Interviewer: The target is a bacterial DUF438 domain-containing protein, with this sequence: MIENLSWSVLKSILNTLPLEITFVGEDDSVRYFSGSGRGIFPRDPSLIGMKVQDCHPASSRPAVNRLLDSFKNDRASFAESWMNKDGKKIYVRYAAVRSDDGRYLGCVETVQDITDIQKLQGEKRLD

The starting minibinder is: MTEEEKEIARQVREQVELKLEEINRANVAEGLEPLSEKDKEDLREAFALAADGKLDDYQDLLEKIMGGKFSVNAVKRAAAQIMSVANPGSIHN

Folding the sequences together gives this model.
Amino acid sequence: MIENLSWSVLKSILNTLPLEITFVGEDDSVRYFSGSGRGIFPRDPSLIGMKVQDCHPASSRPAVNRLLDSFKNDRASFAESWMNKDGKKIYVRYAAVRSDDGRYLGCVETVQDITDIQKLQGEKRLD
Amino acid sequence: MTEEEKEIARQVREQVELKLEEINRANVAEGLEPLSEKDKEDLREAFALAADGKLDDYQDLLEKIMGGKFSVNAVKRAAAQIMSVANPGSIHN
């Protein structure tokens, strides 16, 4: 447990990260997304409470279910993908979120624009 | 537009028409009126905004046109699936 950290500060931390975060609970419901939802993958507040499968056309559901089942059955704890979108390189990572005793709590997705990160050379330190 | 962007746009248009039919069926099942042609055009406009990521405009238009006329759950699922088709490459795909 993180002590002395209020929910409001934690929410602000999540919204400050250079990541778009979505959390899907153990029941496959969308529970949270960070920020305004106006980022790389637009997210509307009406998503909260929907089963993630209902956010996809039927043709996409088998892949979603395979990923989530692999986490639920302890066959994997993360997956990643990357793509080009609107002239940017987008990195997506999915991770199983588990309690201290190993119980599956849900899936967190992070989305990041890594276009400029790909181009980093050498080292840069803080002045 | 690239060929990929043209294909996504085509798929979005196809999905919108399928979702209008689903909303029409959900309306009838819930005891609401079938969609008029005006209702279909209003929903096409709203879903086009959602597909383009113009979520503030989408929300504003949806608020104006809903008025208890449409199955709430069917509209929510439609918007989510249309946005997923318009923006492939996440858990939504």

Every structure here, and every gain, loss or lack of change, is computed rather than measured.

What happens with the binder mutations p.Arg77Trp/p.Ser90Ala/p.Ile91Val?

Designer: Computed binding drops sharply, so the starting design stays. Originally, binder Arg77 lies against target Met50 and Asp54, Ser90 against target Phe41, and Ile91 against target Val64 and Tyr94. The variant has no reliable placement, so its contacts cannot show which mutation is responsible.

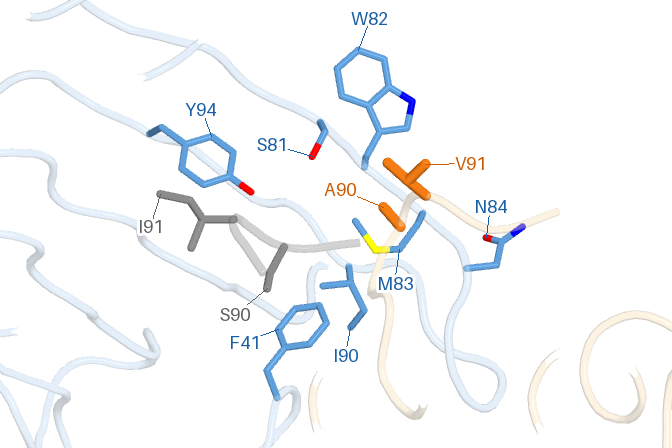
With old side chains gray, new ones orange and the target blue, p.Ser90Ala/p.Ile91Val is overlaid on the earlier pose near target Phe41, Met83 and Tyr94. Throughout, dashed lines are the polar contacts of just the one model drawn; the description keeps to bonds found in a majority of the models.

Interviewer: What about p.Asp56Arg/p.Gly89Ser/p.Asn93His?

Designer: The model finds this far less likely to bind, and it is dropped. Binder Asp56 forms a salt bridge with target Arg38, so reversing its charge could cause repulsion. But the variant's pose is uncertain, and replacing the lightly contacting loop residues Gly89 and Asn93 may also matter.

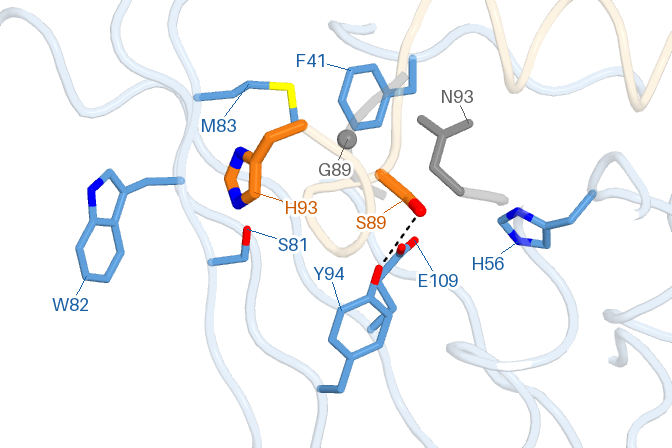
The mutations p.Gly89Ser/p.Asn93His appear with target Phe41, His56 and Tyr94.

Interviewer: And p.Leu55Ile/p.Asp56Glu/p.Ala80Asp?

Designer: These are predicted to weaken binding greatly, and are not kept. Binder Leu55 and Asp56 meet the target loop around Arg38, while binder Ala80 nestles against target Met50 and Cys55. A charge beside those nonpolar side chains may be costly, though no dependable pose confirms this.

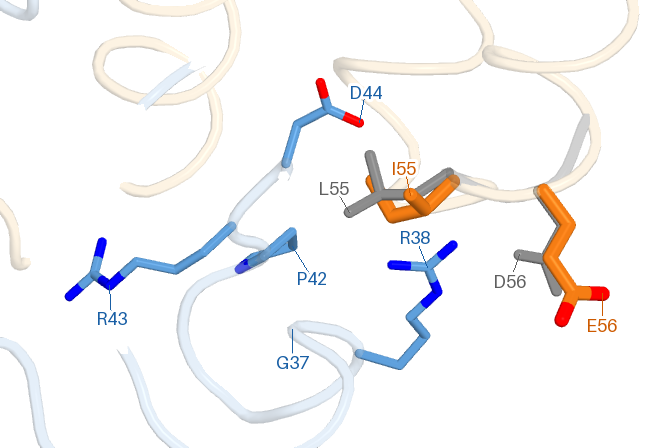
Overlaid on the earlier pose, p.Leu55Ile/p.Asp56Glu is shown with target Arg38, Pro42 and Arg43.

Interviewer: What does p.His92Phe do?

Designer: It is predicted to strengthen binding, giving the best design so far. In the binder's terminal loop, histidine only grazes target Arg43 and His56. Phenylalanine reaches target Thr22, Val24, Val52, Leu68, Tyr94, Cys107 and Glu109, and its backbone hydrogen-bonds to target Arg43. The ring probably helps by filling this largely hydrophobic pocket.

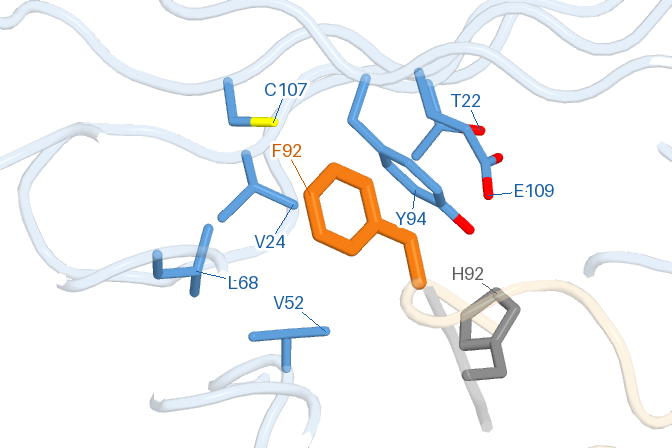
The mutation p.His92Phe is drawn among target Val24, Val52, Leu68 and Tyr94.

Interviewer: How does p.Ile91Val fare on that background?

Designer: Computed binding is about the same, and Ile91 stays. Both residues touch target Val64, Leu67 and Tyr94 and make backbone hydrogen bonds to target His56 and Tyr94, so isoleucine's extra carbon seems dispensable.

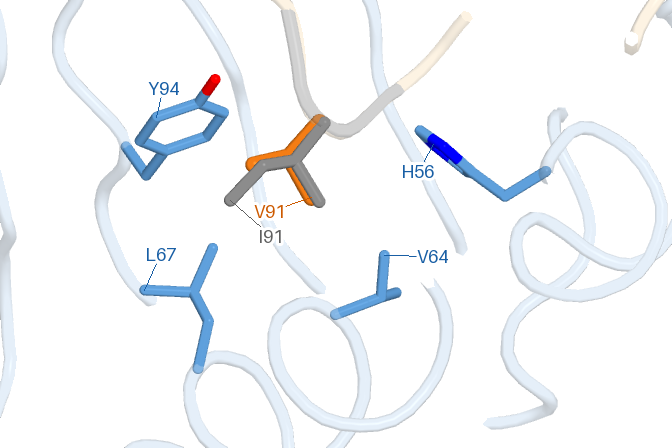
Target His56, Val64, Leu67 and Tyr94 surround p.Ile91Val.

Interviewer: And p.Lys76Arg?

Designer: The prediction hardly moves, so Lys76 remains in the binder's fourth helix. Arginine keeps the contact with target Ser46, touches target Met50 and hydrogen-bonds to the target backbone at Ser46 and Ile48. These additions bring no evident benefit, and the contacts don't explain why.

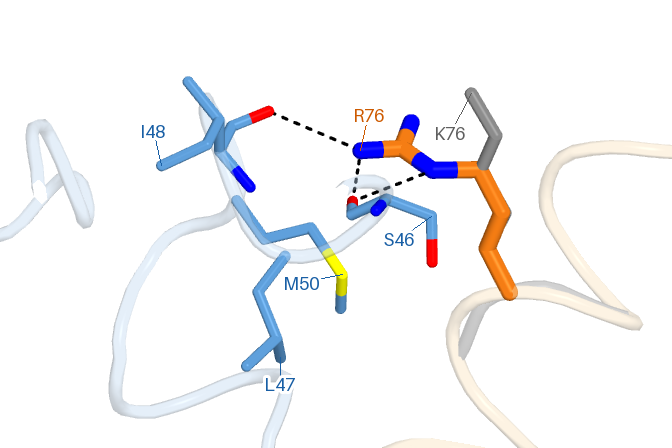
The mutation p.Lys76Arg appears beside target Ser46, Ile48 and Met50.

Interviewer: What comes of p.Phe92Ile/p.Asn93Ala?

Designer: Computed binding goes up, and both are carried forward. Binder Ile92 loses target Leu68 and Cys107, and its backbone bond shifts from target Arg43 to His56. Binder Ala93 bonds to target Arg43 through its backbone, replacing asparagine's hydrogen bond, and touches target Leu47 and Cys55. That packing may offset the emptier pocket, but neither mutation is isolated.

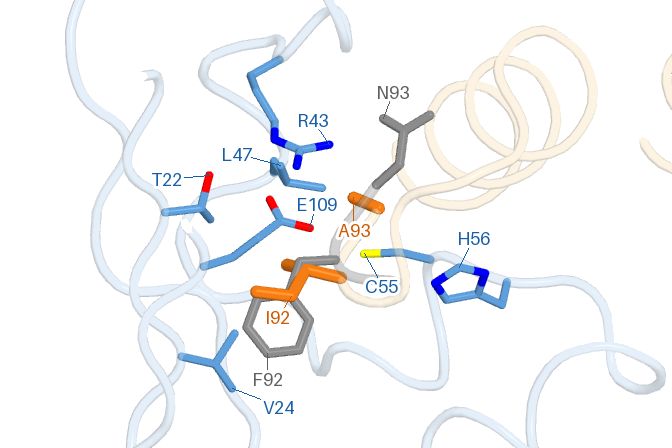
The pair p.Phe92Ile/p.Asn93Ala is shown with target Val24, Arg43, Leu47 and His56.

Interviewer: How does the round with p.Gly53Ile/p.Tyr58Met/p.Ser90Arg go?

Designer: Predicted binding falls steeply, and the set is discarded. Binder Ser90 now hydrogen-bonds to target Arg43 and Glu109, where a long, positive side chain might not fit. Binder Gly53 and Tyr58 only brush target Pro42 and Asp44, respectively. Without a trustworthy pose, the cause stays open.

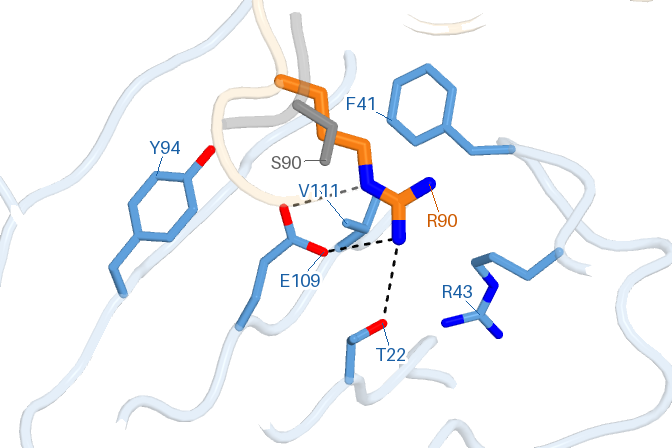
Target Phe41, Arg43 and Glu109 are drawn around p.Ser90Arg.

Interviewer: And p.Leu55Arg/p.Ala80Met?

Designer: This pair is much less likely to bind, by the model, and is set aside. Arginine would put a positive charge where leucine meets target Arg38 and Arg43, and methionine might crowd target Met50 and Cys55. Both are inferences, since no convincing complex emerges.

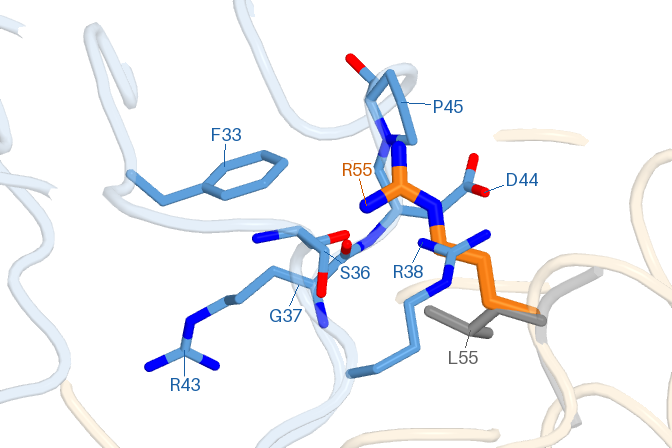
Laid onto the earlier pose, p.Leu55Arg appears with target Arg38, Arg43 and Asp44.

Interviewer: What about p.Asp56Glu/p.Gly89Ala?

Designer: Computed binding goes down, so neither stays. Binder Ala89 gains packing with target Met83 and Val92, plus backbone bonds to target Ser81 and Tyr94. However, binder Glu56 loses the salt bridge to target Arg38 despite keeping its charge, binder Leu55 leaves that arginine too, and binder Ile91 loses target Val64. The losses apparently outweigh the gains.

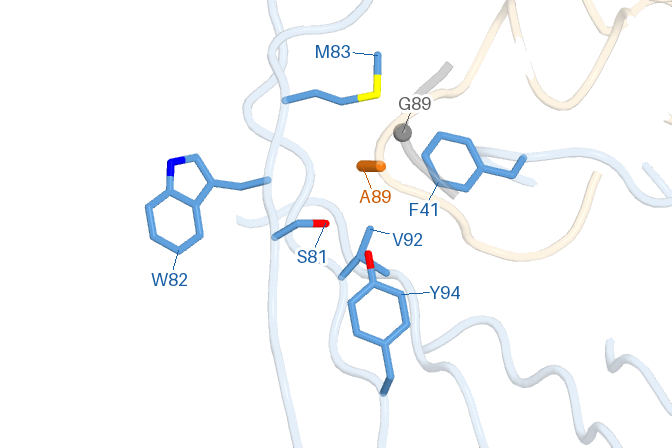
The mutation p.Gly89Ala is shown near target Ser81, Met83, Val92 and Tyr94.

Interviewer: And p.Leu55Gln/p.Gly89Glu/p.Ile92Lys?

Designer: They are predicted to weaken binding severely, leaving the best design so far unchanged. The model cannot settle on a placement. Burying lysine near target Val24 and Val52 is one plausible penalty, but the other mutations could disturb packing at target Pro42 or crowd target Met83.

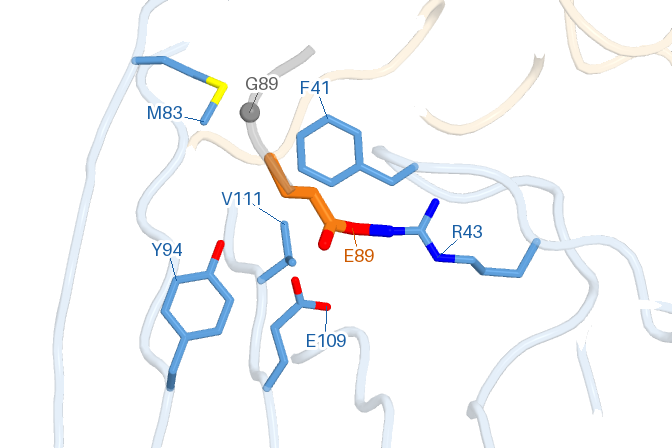
Target Phe41, Met83, Tyr94 and Glu109 accompany p.Gly89Glu.

Interviewer: What happens with p.Lys19Gln/p.Ile91Leu/p.Ile92Phe?

Designer: The model rates this more likely to bind, and it becomes the best design so far. Binder Phe92 regains target Leu68 and Cys107, now with Ala93 as its neighbor. Binder Leu91 keeps isoleucine's partners, and position 19 makes no lasting contact either way. Refilling the pocket is a reasonable explanation, though the three mutations share the result.

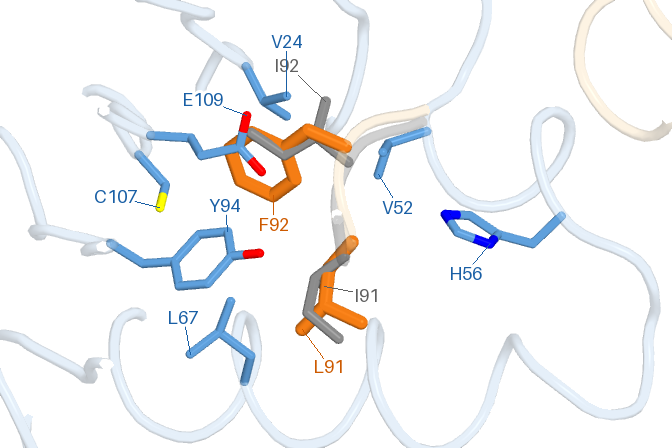
The mutations p.Ile91Leu/p.Ile92Phe appear among target Val24, Leu67, Tyr94 and Cys107.

Interviewer: What does p.Tyr58Ser do?

Designer: It lowers computed binding, so Tyr58 is retained. This ring on the binder's third helix now rests against target Asp44, and serine seems too short to maintain the contact.

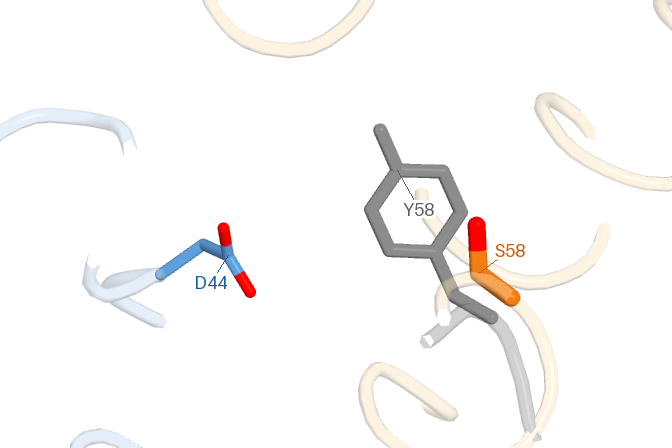
The mutation p.Tyr58Ser is drawn with target Asp44.

Interviewer: How about p.Leu55Gln/p.Leu91Tyr?

Designer: Binding is predicted to weaken, and both leucines stay. Binder Gln55 keeps target Pro42 but loses Arg38, Arg43 and Asp44. Binder Tyr91 keeps leucine's contacts and adds target Ala63. The lost packing may be the cost, although tyrosine's bulk could contribute.

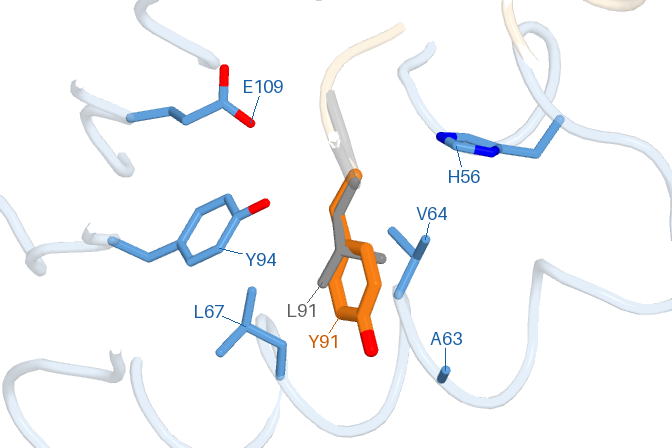
Target Ala63, Val64, Leu67 and Tyr94 frame p.Leu91Tyr.

Interviewer: And p.Asn87Asp?

Designer: By the model it is less likely to bind, so Asn87 remains. This binder loop position trades a hydrogen bond with target Lys85 for a salt bridge, and shifts from target Pro42 to Phe41. Perhaps the bridge does not repay the cost of stripping water from a charge.

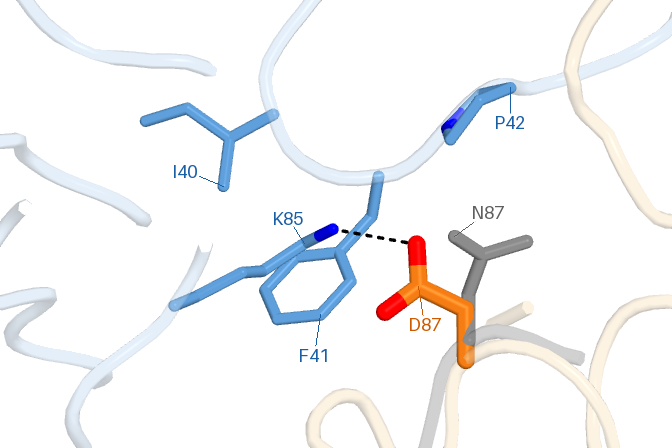
The mutation p.Asn87Asp appears with target Phe41, Pro42 and Lys85.

Interviewer: What comes of p.Leu91Met?

Designer: Computed binding is essentially unchanged, and Leu91 is kept. Methionine preserves the backbone bonds and hydrophobic contacts while adding target Ala63. This site seems to accept several nonpolar shapes.

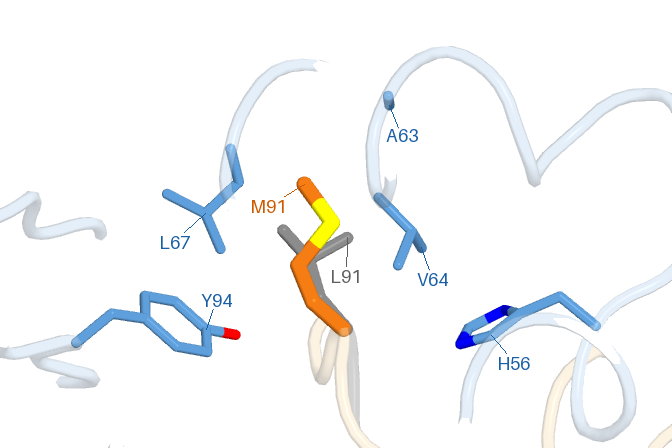
Target His56, Ala63, Val64 and Leu67 are shown around p.Leu91Met.

Interviewer: And the round with p.Leu55Ile/p.Arg77Gln/p.Val85Ala?

Designer: Predicted binding declines, so none is adopted. Binder Ile55 loses target Arg43, and binder Ala85 no longer holds against target Pro57, while binder Gln77 still touches target Met50 and Asp54. Thinner packing could explain it, as could removing a positive charge near that aspartate.

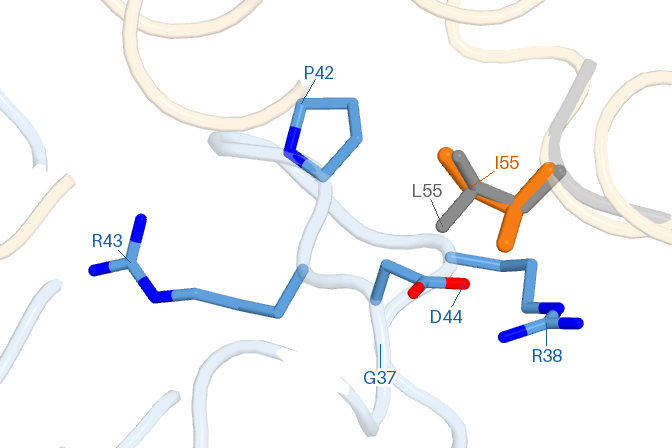
The mutation p.Leu55Ile is drawn beside target Arg38, Pro42, Arg43 and Asp44.

Interviewer: What about p.Met83Asp/p.Ser84Leu/p.Ala93Leu?

Designer: Computed binding plunges, and the set is dropped. Beforehand, binder Met83 touches target Pro42, Ser84 hydrogen-bonds to target His56, and Ala93 fits against target Arg43 and Leu47. Added charge, a lost hydroxyl or crowding could each hurt, but there is no reliable pose to distinguish them.

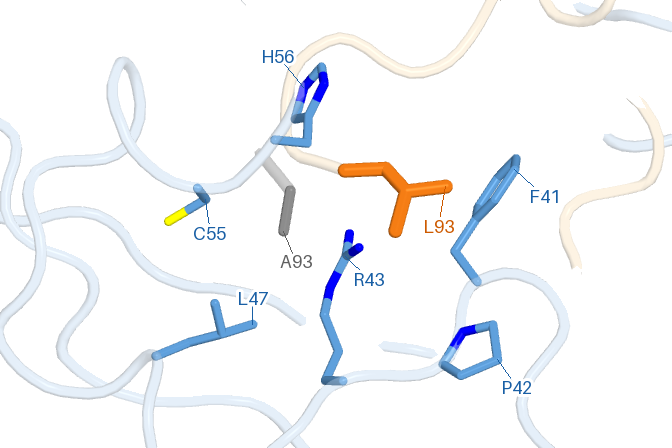
Target Arg43, Leu47, Cys55 and His56 surround p.Ala93Leu.

Interviewer: And p.Phe92Ile/p.Ala93Asn?

Designer: The pair is predicted to weaken binding and is not kept. Binder Ile92 gives up target Leu68 and Cys107, while binder Asn93 hydrogen-bonds to target Arg43 but loses Leu47. This fits the idea that isoleucine's earlier success depended on the accompanying alanine.

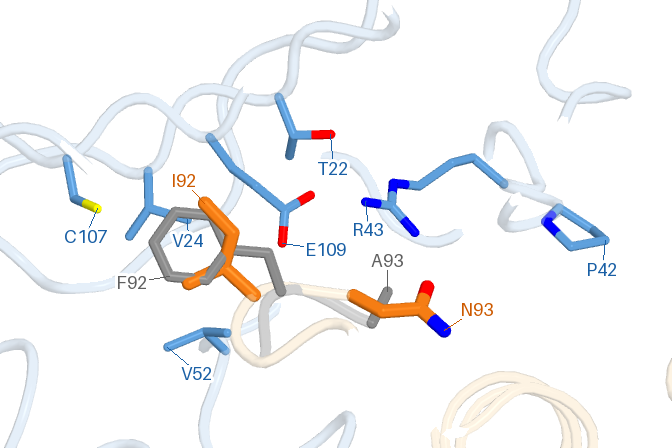
The pair p.Phe92Ile/p.Ala93Asn appears with target Val24, Arg43, Val52 and Cys107.

Interviewer: Which design is best overall?

Designer: The one carrying p.Lys19Gln/p.Ile91Leu/p.His92Phe/p.Asn93Ala relative to the start. The model is confident in its interface and finds it far more likely to bind than the starting design. Its sequence is: MTEEEKEIARQVREQVELQLEEINRANVAEGLEPLSEKDKEDLREAFALAADGKLDDYQDLLEKIMGGKFSVNAVKRAAAQIMSVANPGSLFA

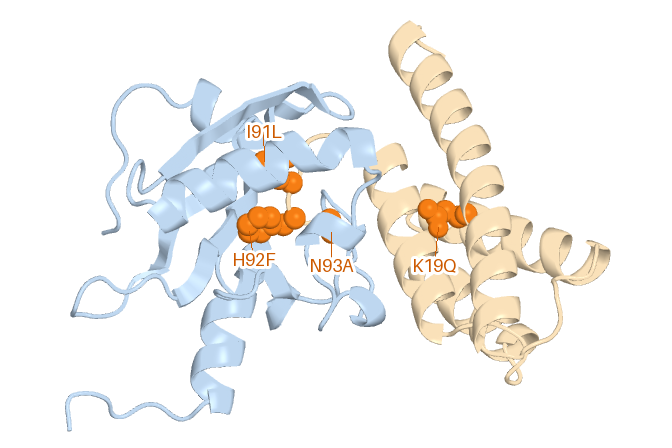
The whole final complex shows the target in pale blue and the binder in pale orange, with side chains changed from the start as orange spheres.

Interviewer: So what does this target want from a binder?

Designer: The predictions favor a terminal loop with phenylalanine at 92, filling the target pocket around Val24, Val52, Leu68 and Tyr94. Beside it they favor a medium nonpolar residue at 91, its backbone bonded to target His56 and Tyr94, and probably a small alanine at 93. Neutral asparagine is preferred over aspartate at binder position 87, and tyrosine over serine at 58.

Less certainly, because the evidence comes from combined mutations, they favor keeping binder Leu55 and Asp56 against the target's Arg38 loop, small residues at binder positions 80 and 89, and hydrogen-bonding serines at 84 and 90. They argue against charges at nonpolar contacts, positive side chains near target Arg38 and Arg43, and extra bulk at those small positions. An added hydrogen bond or salt bridge does not, by itself, promise stronger predicted binding.